# An antibody Fv against a Thorarchaeota HEAT repeat protein

The target was a HEAT repeat domain-containing protein from a Thorarchaeota archaeon, possibly a single domain of it.

Target sequence: MVDELLREIKSEDQQVVLNAIDRLGILPDSDATSALTACLKDPRYMVRLFAAVQLGERKDPSAIPSLIESLHDSSLFVRQTAAGALENIGGPKALAAVKKAEAEGLLLDELPDGIILGPV

Starting Fv, numbered sequentially along each chain: VH: QVQLQQSAAELARPGASVKMSCKASGYNFKFHFMHWIKQRPGQGLEWIGYILPVNGMTEYNQKFRDKTTLTADKSSSTAYMQLSSLTSEDSAVYYCARGPDDETKLDYWGQGTLVTVSA VL: QAVVTQESALTTSPGETVTLTCRSSTGAVTTSNGANWVQEKPDHLFTGLIGGTSNRVPGVPARFSGSLIGDKAALTITGAQTEDEAIYFCALVYNYRLVFGGGTKLTVL

Predicted starting complex, target first:
């Protein structure tokens, strides 16, 4: 099961990847959290976005460092989704990171001057 | 056989609210943005906003931000738009349109819901 | 506020090639504006044609193509047919928001 999903998240077909992410979200296996965390680095913003949703729904605190990194994603959609996921997981580290991202304007539809993000 | 089936025409008085629906079939509803578009009689199109059903994330045209609430029900594959504080300027046909998983391709459109606001 | 401008009307003949354009008030249209083209036929029938500047919606005839020409987005119909008589809207993306043009009425005589 997990091995099949690990192959599917590498598909060039985005629909296959999103379906696999959805299934990984409900598996109790710790390999699922690792696979979803790896999806936060996919070049396709929808893949990164869906991974953040599922990591937030799993409420696994081990995802917090990776979701904090996603608050600096080049995609506004991913940044906003990561903030929601962090709030859903909760805890002082996650909530503080969201507050910091808000204060820096990272969750707005236009970045403040001087902020440079990686490629989308 | 992607289909977007919109709810029936609405007749309302000024100051009221209406809520219309857009039922999706033939695809995985939560994987795609749903857009809403306004067309006044004899006029062009205005983009109202979108919702991503997987997490309820929305974006609005600023003109409609205080007028419009977009929601989605993943279990019924249905998107909703509520218009509040209706005026005659809100009389129009309203469409839902599916955005694909890549950049903003409005590929499939609903048949439209006519809203008429009269005293 | 961005304004998207299209020709109000164009006339062509069956078999001819016609190009509709889509101009932005903010400057040159680029691929980041993700130009969309939508066809409205009688009885308010809307059909998506092109998204992401040049990506044809599955099922749309190959005679429809999208591109950037100069500073504008363009929809080209190669070998226009009588059923192509319709209103064509473009939409451009600005900061995650869409702005529609006024639409071009294409007449095929």
């Amino acid at each position: 099961m997990v091995d099949e999903l690990l192959r599917e998240i590498k598909s060039e077909d985005q629909q296959v990847v999103l379906n696999a992410i959805d299934r990984l979200g409900i598996l109790p296996d710790s390999d699922a959290t690792s696979a979803l965390t790896a999806c936060l680095k996919d070049p396709r913003y929808m893949v990164r976005l869906f991974a953040a949703v599922q990591l937030g729904e799993r409420k696994d605190p081990s995802a917090i460092p990776s979701l904090i990194e996603s608050l600096h994603d080049s995609s506004l959609f991913v940044r906003q989704t990561a903030a929601g996921a962090l709030e859903n997981i909760g805890g002082p580290k996650a909530l503080a990171a969201v507050k910091k991202a808000e204060a820096e304007g990272l969750l707005l539809d236009e970045l403040p001057d001087g902020i440079i993000l990686g490629p989308v | 056989q992607v289909q977007l089936q919109q709810s029936a025409a609405e007749l309302a008085r000024p100051g009221a609210s209406v809520k219309m629906s857009c039922k999706a079939s033939g695809y995985n509803f939560k994987f795609h943005f749903m857009h809403w578009i306004k067309q006044r009689p004899g006029q062009g199109l205005e983009w109202i906003g979108y919702i991503l059903p997987v997490n309820g994330m929305t974006e609005y045209n600023q003109k409609f931000r205080d007028k419009t609430t977009l929601t989605a029900d993943k279990s019924s594959s249905t998107a909703y738009m509520q218009l509040s504080s209706l005026t005659s300027e809100d009389s129009a046909v309203y469409y839902c349109a599916r955005g694909p998983d890549d950049e903003t391709k409005l590929d499939y459109w609903g048949q439209g819901t006519l809203v008429t606001v009269s005293a | 506020q961005a304004v998207v401008t299209q020709e109000s009307a164009l006339t062509t003949s069956p078999g001819e090639t016609v190009t509709l354009t889509c101009r932005s008030s903010t400057g040159a249209v680029t691929t980041s504006n993700g130009a969309n083209w939508v066809q409205e036929k009688p009885d308010h029938l809307f059909t998506g044609l092109i998204g992401g500047t040049s990506n044809r919606v599955p099922g749309v005839p190959a005679r429809f193509s999208g591109s950037l020409i100069g500073d504008k987005a363009a929809l080209t119909i190669t070998g226009a047919q009588t059923e192509d008589e319709a209103i064509y809207f473009c939409a451009l993306v600005y900061n995650y928001r869409l702005v529609f043009g006024g639409g071009t009425k294409l007449t095929v005589l």

All structures and outcomes here are computed predictions, and none has been tested by experiment.

## The heavy-chain loops and their light-chain neighbour

The first candidate carried heavy-chain N55P+D101L, and its predicted binding was far weaker than that of the starting design, which remained the working design. In CDR-H2, N55 had rested against the target's V53 and hydrogen-bonded to T81. Proline kept only the V53 contact. In CDR-H3, D101 had hydrogen-bonded to the target's Q14 and Q15, whereas leucine lay against M46 and made a backbone hydrogen bond to Y45. The lost polar contacts or proline's constraint on the loop could have been responsible, but the pair did not separate them.

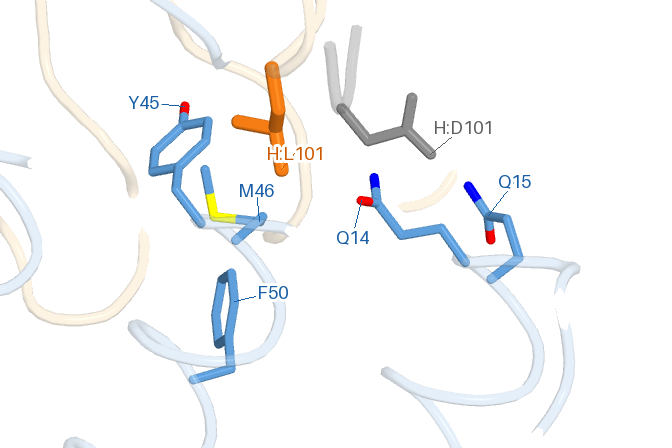
Heavy-chain D101L near the target's Q14, Q15, Y45 and M46, with the old side chain in gray, the new one in orange and target residues in blue. Each close-up shows one of several predicted models, with close polar atoms joined by dashes; a bond that most other predictions lack is treated as absent in the text.

With heavy-chain V54I + light-chain R97Y in place, the target was predicted to be engaged less well than by the working design. Isoleucine at 54 met the target's F50 just as valine had. The clearer difference was in CDR-L3, where R97 had formed a salt bridge with the target's D109 and tyrosine found no lasting partner. Removing a positive charge beside an acidic loop was a plausible cost, although the bulkier isoleucine may also have mattered.

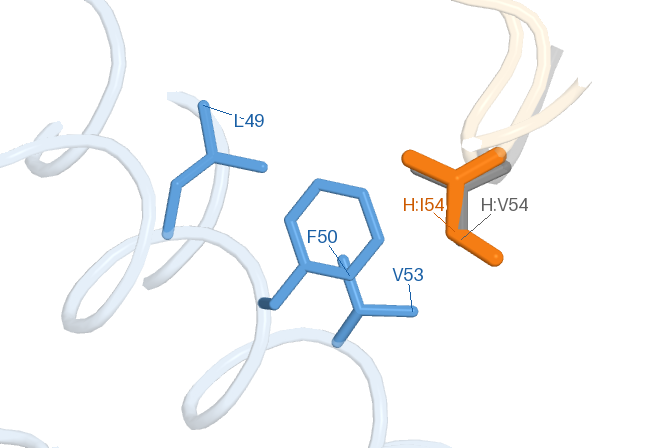
Heavy-chain V54I beside the target's L49, F50 and V53.

Heavy-chain H32F+L52I made the binder more potent in the prediction, and this candidate became the working design. In CDR-H1, H32 had hydrogen-bonded to the target's Q15, and phenylalanine lay against that residue instead. In CDR-H2, L52 had touched the target's M46 and L49, while isoleucine, which branches closer to the backbone, met F77.

Other contacts appeared too. Heavy-chain F33 reached the target's M46, heavy-chain M57 reached Q80, and light-chain N95 hydrogen-bonded to the backbone of D109. This suggested that the Fv had settled a little differently, with neither change separately creditable.

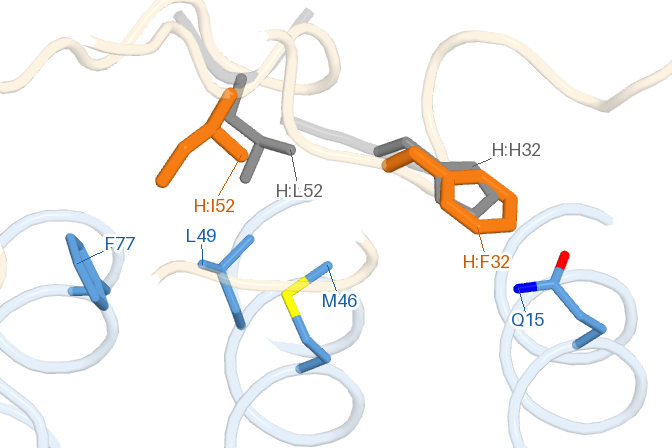
Heavy-chain L52I and H32F with the target's Q15, M46, L49 and F77.

The candidate with heavy-chain P100A+D101L came out as a weaker predicted hit than the working design. P100 had only grazed the target's Q14 and M46, and alanine made no consistent contact. D101, by now just brushing the target's Y45, gave way to a leucine that lay against Q14, L18 and M46. The added contact did not explain the decline. One possibility was that proline had helped hold CDR-H3 in shape.

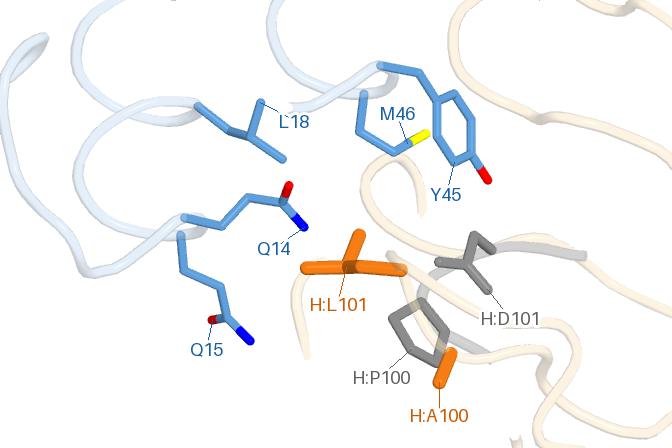
Heavy-chain D101L and P100A near the target's Q14, Q15, L18, Y45 and M46.

## Along the target's Q15 to D22 helix and around F77

Next came heavy-chain F31N+M57I, whose modelled binding was stronger than that of the working design, so both changes were carried forward. F31 had covered the target's Q15, L18, N19 and F50. Asparagine stayed against Q15, L18 and F50 and added hydrogen bonds to Q15 and N19, while nearby heavy-chain N28 gained a hydrogen bond to N19.

An amide can both donate and accept hydrogen bonds, which probably suited this amide-rich stretch of helix. At 57, methionine had spanned the target's F77, Q80 and T81, and isoleucine kept only F77. The new polar contacts were the more visible gain, but the two changes were not tested apart.

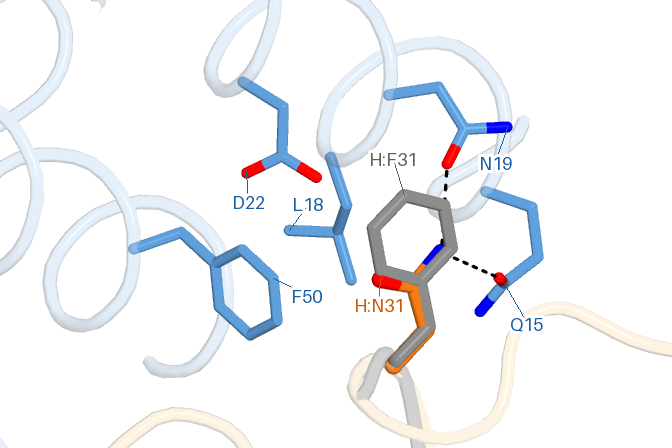
Heavy-chain F31N among the target's Q15, L18, N19, D22 and F50.

With heavy-chain K30T+N31I, predicted engagement was far worse than with the working design. Lysine had formed a salt bridge with the target's D22, but short, neutral threonine only skimmed D22 and F50. Isoleucine at 31 preserved the contacts with the target's Q15, L18 and F50, yet its side chain could not hydrogen-bond. A new salt bridge from heavy-chain framework residue R65 to the target's D109 evidently did not compensate.

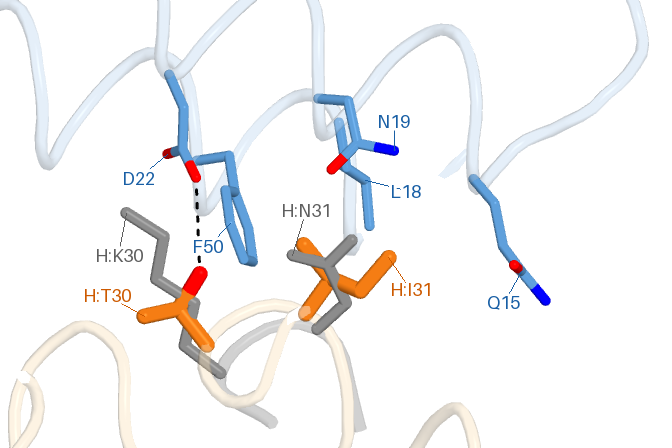
Heavy-chain N31I and K30T facing the target's Q15, L18, N19, D22 and F50.

Heavy-chain V54I + light-chain Y96F left the binder far less potent, according to the prediction. Valine and isoleucine at 54 both touched the target's F50 and V53. Light-chain Y96 had lain against the target's L76 and F77 and hydrogen-bonded to the L76 backbone. Phenylalanine kept the ring contacts and lost that bond, which pointed to a role for the hydroxyl. However, V54I had now appeared in both this and an earlier weaker pair, so it could not be cleared.

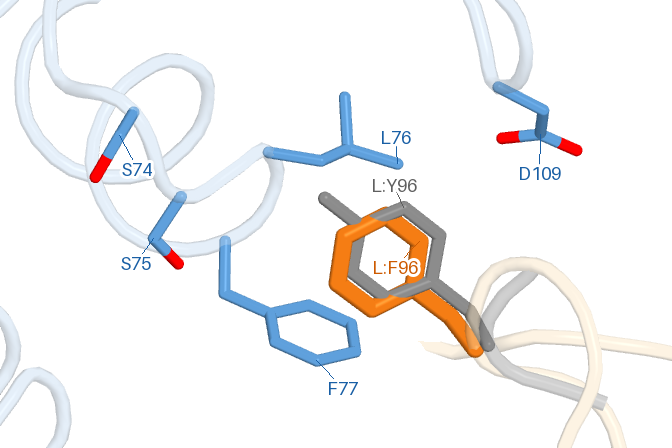
Light-chain Y96F beside the target's S74, S75, L76, F77 and D109.

The binder with heavy-chain K30E+D101E was a far weaker predicted hit than the working design. Glutamate at 30 replaced the salt bridge to the target's D22 with a pairing of like charges, a likely source of repulsion. D101 had no persistent contact at this stage, and the longer glutamate reached the target's Q14. Next door, heavy-chain D102 lost its hydrogen bond to the target's Y45, so the cost may have been spread across both loops.

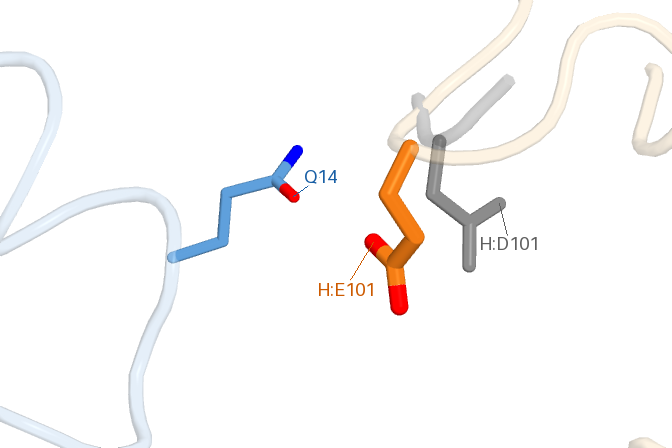
Heavy-chain D101E next to the target's Q14.

Heavy-chain N31M was assessed alone, and its computed binding was far weaker than that of the working design. Methionine lay against the target's L18, N19 and F50, but asparagine's hydrogen bonds to Q15 and N19 were gone. Heavy-chain N55 also lost touch with the target's V53. As a single change, this was direct evidence that position 31 mattered, and it suggested that nonpolar contact could not stand in for the amide.

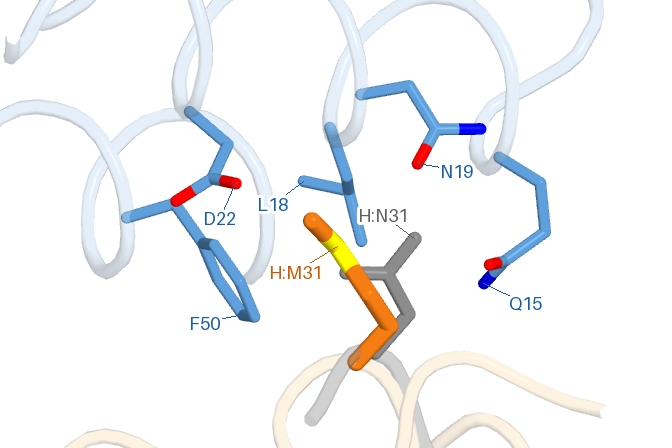
Heavy-chain N31M with the target's Q15, L18, N19, D22 and F50.

With heavy-chain N31S+F33Y in place, the target was expected to be engaged far less well. Serine retained a hydrogen bond to the target's Q15 and contact with F50, but no longer reached L18 or N19. Tyrosine at 33 kept phenylalanine's contacts with the target's Y45, M46 and F77 and added a hydrogen bond to Y45, while heavy-chain D102 lost its own bond to that residue. Serine may have been too short, and the new hydroxyl may merely have displaced another partner.

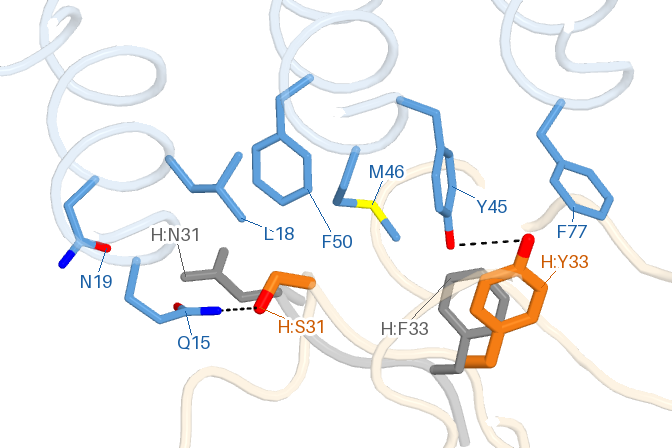
Heavy-chain N31S and F33Y with the target's Q15, L18, N19, Y45, M46, F50 and F77.

Heavy-chain F32L+E103D lowered the binder's predicted potency. F32 had rested against the target's Q15, which leucine hardly reached. Neither acid at 103 made a sustained contact with the target. A broad, flat ring may have covered the glutamine better, though an indirect effect of shortening residue 103 remained possible.

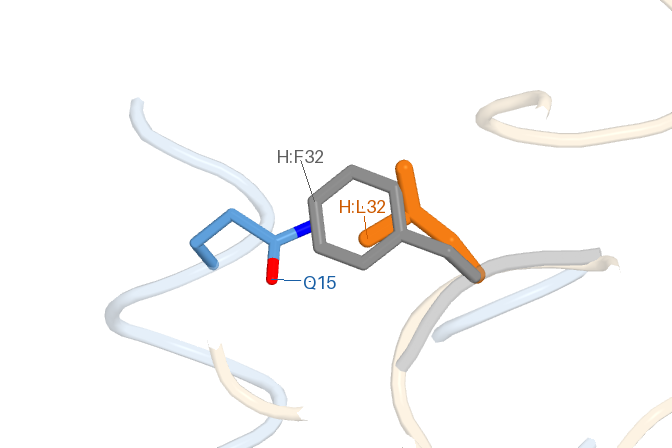
Heavy-chain F32L beside the target's Q15.

Heavy-chain N28I+I57F gave a far weaker predicted hit than the working design. Isoleucine at 28 gave up the hydrogen bond to the target's N19 and only brushed that residue. At 57, phenylalanine met the target's Q80 in place of F77. The heavy chain also lost the contact from N55 to the target's V53 and the bond from D102 to Y45. Losses this widespread suggested a shifted fit, perhaps from the larger ring, the missing amide or both.

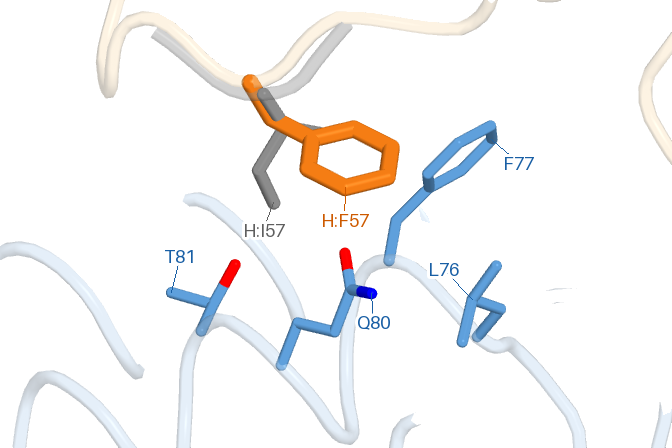
Heavy-chain I57F near the target's L76, F77, Q80 and T81.

## The target's Y45, T81 and surrounding helices

For heavy-chain D102L, predicted binding was stronger than that of the working design, and the change was kept. Aspartate had hydrogen-bonded to the target's Y45. Leucine held Y45 through a backbone hydrogen bond and laid its side chain against F77, while heavy-chain P100 gained a backbone bond to the target's Q14.

Here the gain belonged to one change. A backbone bond needs no polar side chain, so the loop could plausibly stay anchored while presenting a hydrophobic group to the aromatic F77. It may also have avoided the cost of stripping water from an acid.

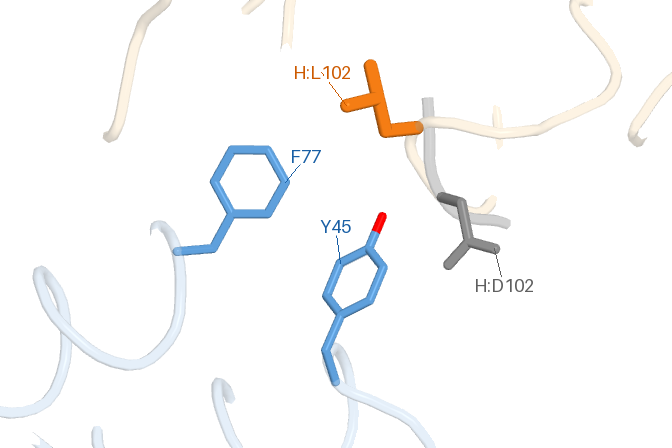
Heavy-chain D102L with the target's Y45 and F77.

With heavy-chain N55V, the target was predicted to be engaged about as well as before, and the working design stayed unchanged. Asparagine's contact with the target's V53 and hydrogen bond to T81 gave way to a valine contact with L49. The T81 bond therefore seemed replaceable, at least when a nonpolar contact took its place. Its loss alone was unlikely to explain the earlier result with N55P+D101L.

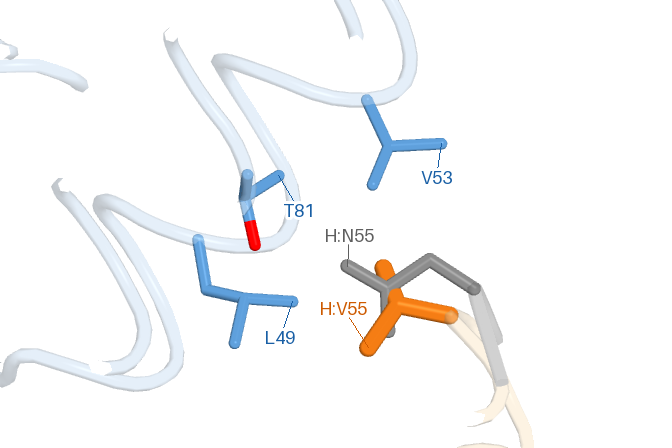
Heavy-chain N55V among the target's L49, V53 and T81.

Heavy-chain N31M+L102I rendered the binder less potent in the model. Methionine again touched the target's L18, N19 and F50 without the hydrogen bonds to Q15 and N19. Isoleucine at 102 kept the backbone bond to the target's Y45 and the F77 contact, and also leaned against Y45, though heavy-chain E103 lost a hydrogen bond to that tyrosine. Given its earlier solo result, N31M was the likelier cause, leaving the effect of L102I unresolved.

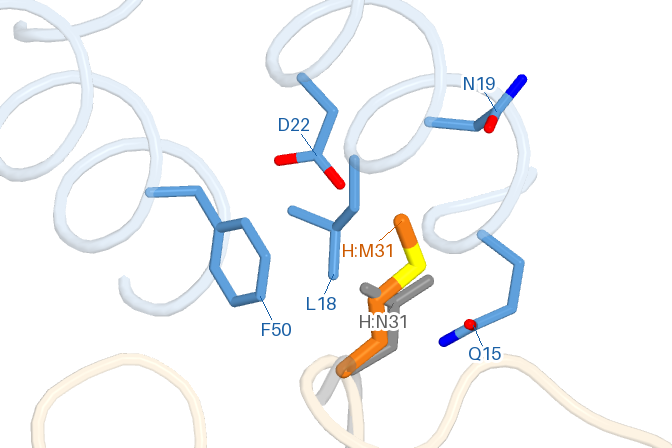
Heavy-chain N31M facing the target's Q15, L18, N19, D22 and F50.

The candidate with heavy-chain K30Y+N55S was a weaker predicted hit than the working design. Tyrosine gave up the salt bridge to the target's D22 for a glancing contact with F50. Serine at 55 lost asparagine's hold on the target's V53 and T81, only skimming them and L49. Heavy-chain I52 gained contact with the target's L49, apparently too little to offset this. Every replacement of K30 had broken the salt bridge and fared worse, although each came with a second change.

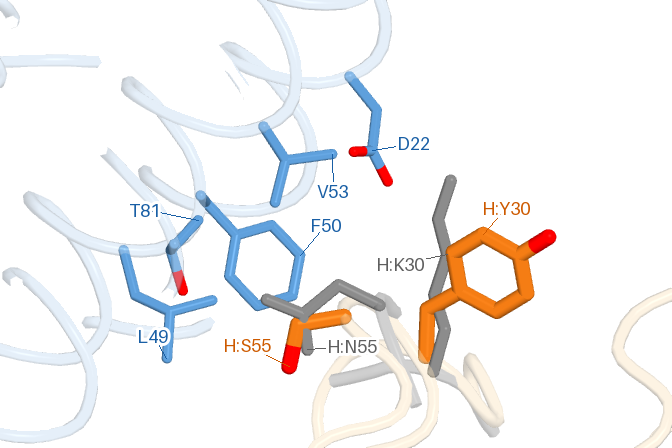
Heavy-chain N55S and K30Y with the target's D22, L49, F50, V53 and T81.

## The whole interface

The best design combined heavy-chain F31N+H32F+L52I+M57I+D102L with the original light chain. Its predicted binding was far better than the starting design's, and its interface was modelled with confidence.

Final Fv: VH: QVQLQQSAAELARPGASVKMSCKASGYNFKNFFMHWIKQRPGQGLEWIGYIIPVNGITEYNQKFRDKTTLTADKSSSTAYMQLSSLTSEDSAVYYCARGPDLETKLDYWGQGTLVTVSA VL: QAVVTQESALTTSPGETVTLTCRSSTGAVTTSNGANWVQEKPDHLFTGLIGGTSNRVPGVPARFSGSLIGDKAALTITGAQTEDEAIYFCALVYNYRLVFGGGTKLTVL

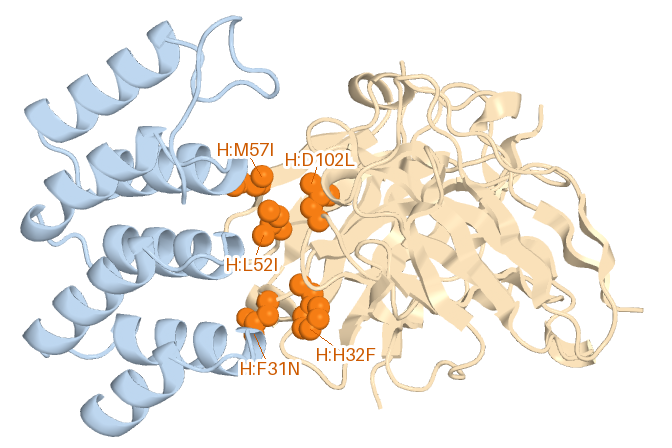
The final complex, with the target in pale blue, the binder in pale orange and the side chains that differ from the start as orange spheres.

## What this target wants

Along the target's Q15 to D22 helix, the predictions favored polar partners. The best supported was heavy-chain N31, bonding to both Q15 and N19. Paired changes also pointed to an amide at heavy-chain 28, a positive charge at 30 opposite D22 and an aromatic ring at 32 against Q15.

Around the target's F77, they favored hydrophobic side chains: heavy-chain F33, Y50, I52, I57 and L102, with the clearest evidence for leucine over aspartate at 102. Light-chain Y96 added a ring and a hydrogen bond to the target's L76 backbone, and light-chain R97 supplied a positive charge for D109. Near the target's F50 and V53, heavy-chain 54 was best left as valine, while 55 accepted asparagine or valine.

The predictions argued most clearly against a nonpolar residue at heavy-chain 31. More tentatively, they disfavored an acid facing the target's D22, a large ring at heavy-chain 57, leucine at heavy-chain 101, and removing the hydroxyl of light-chain Y96 or the charge of R97.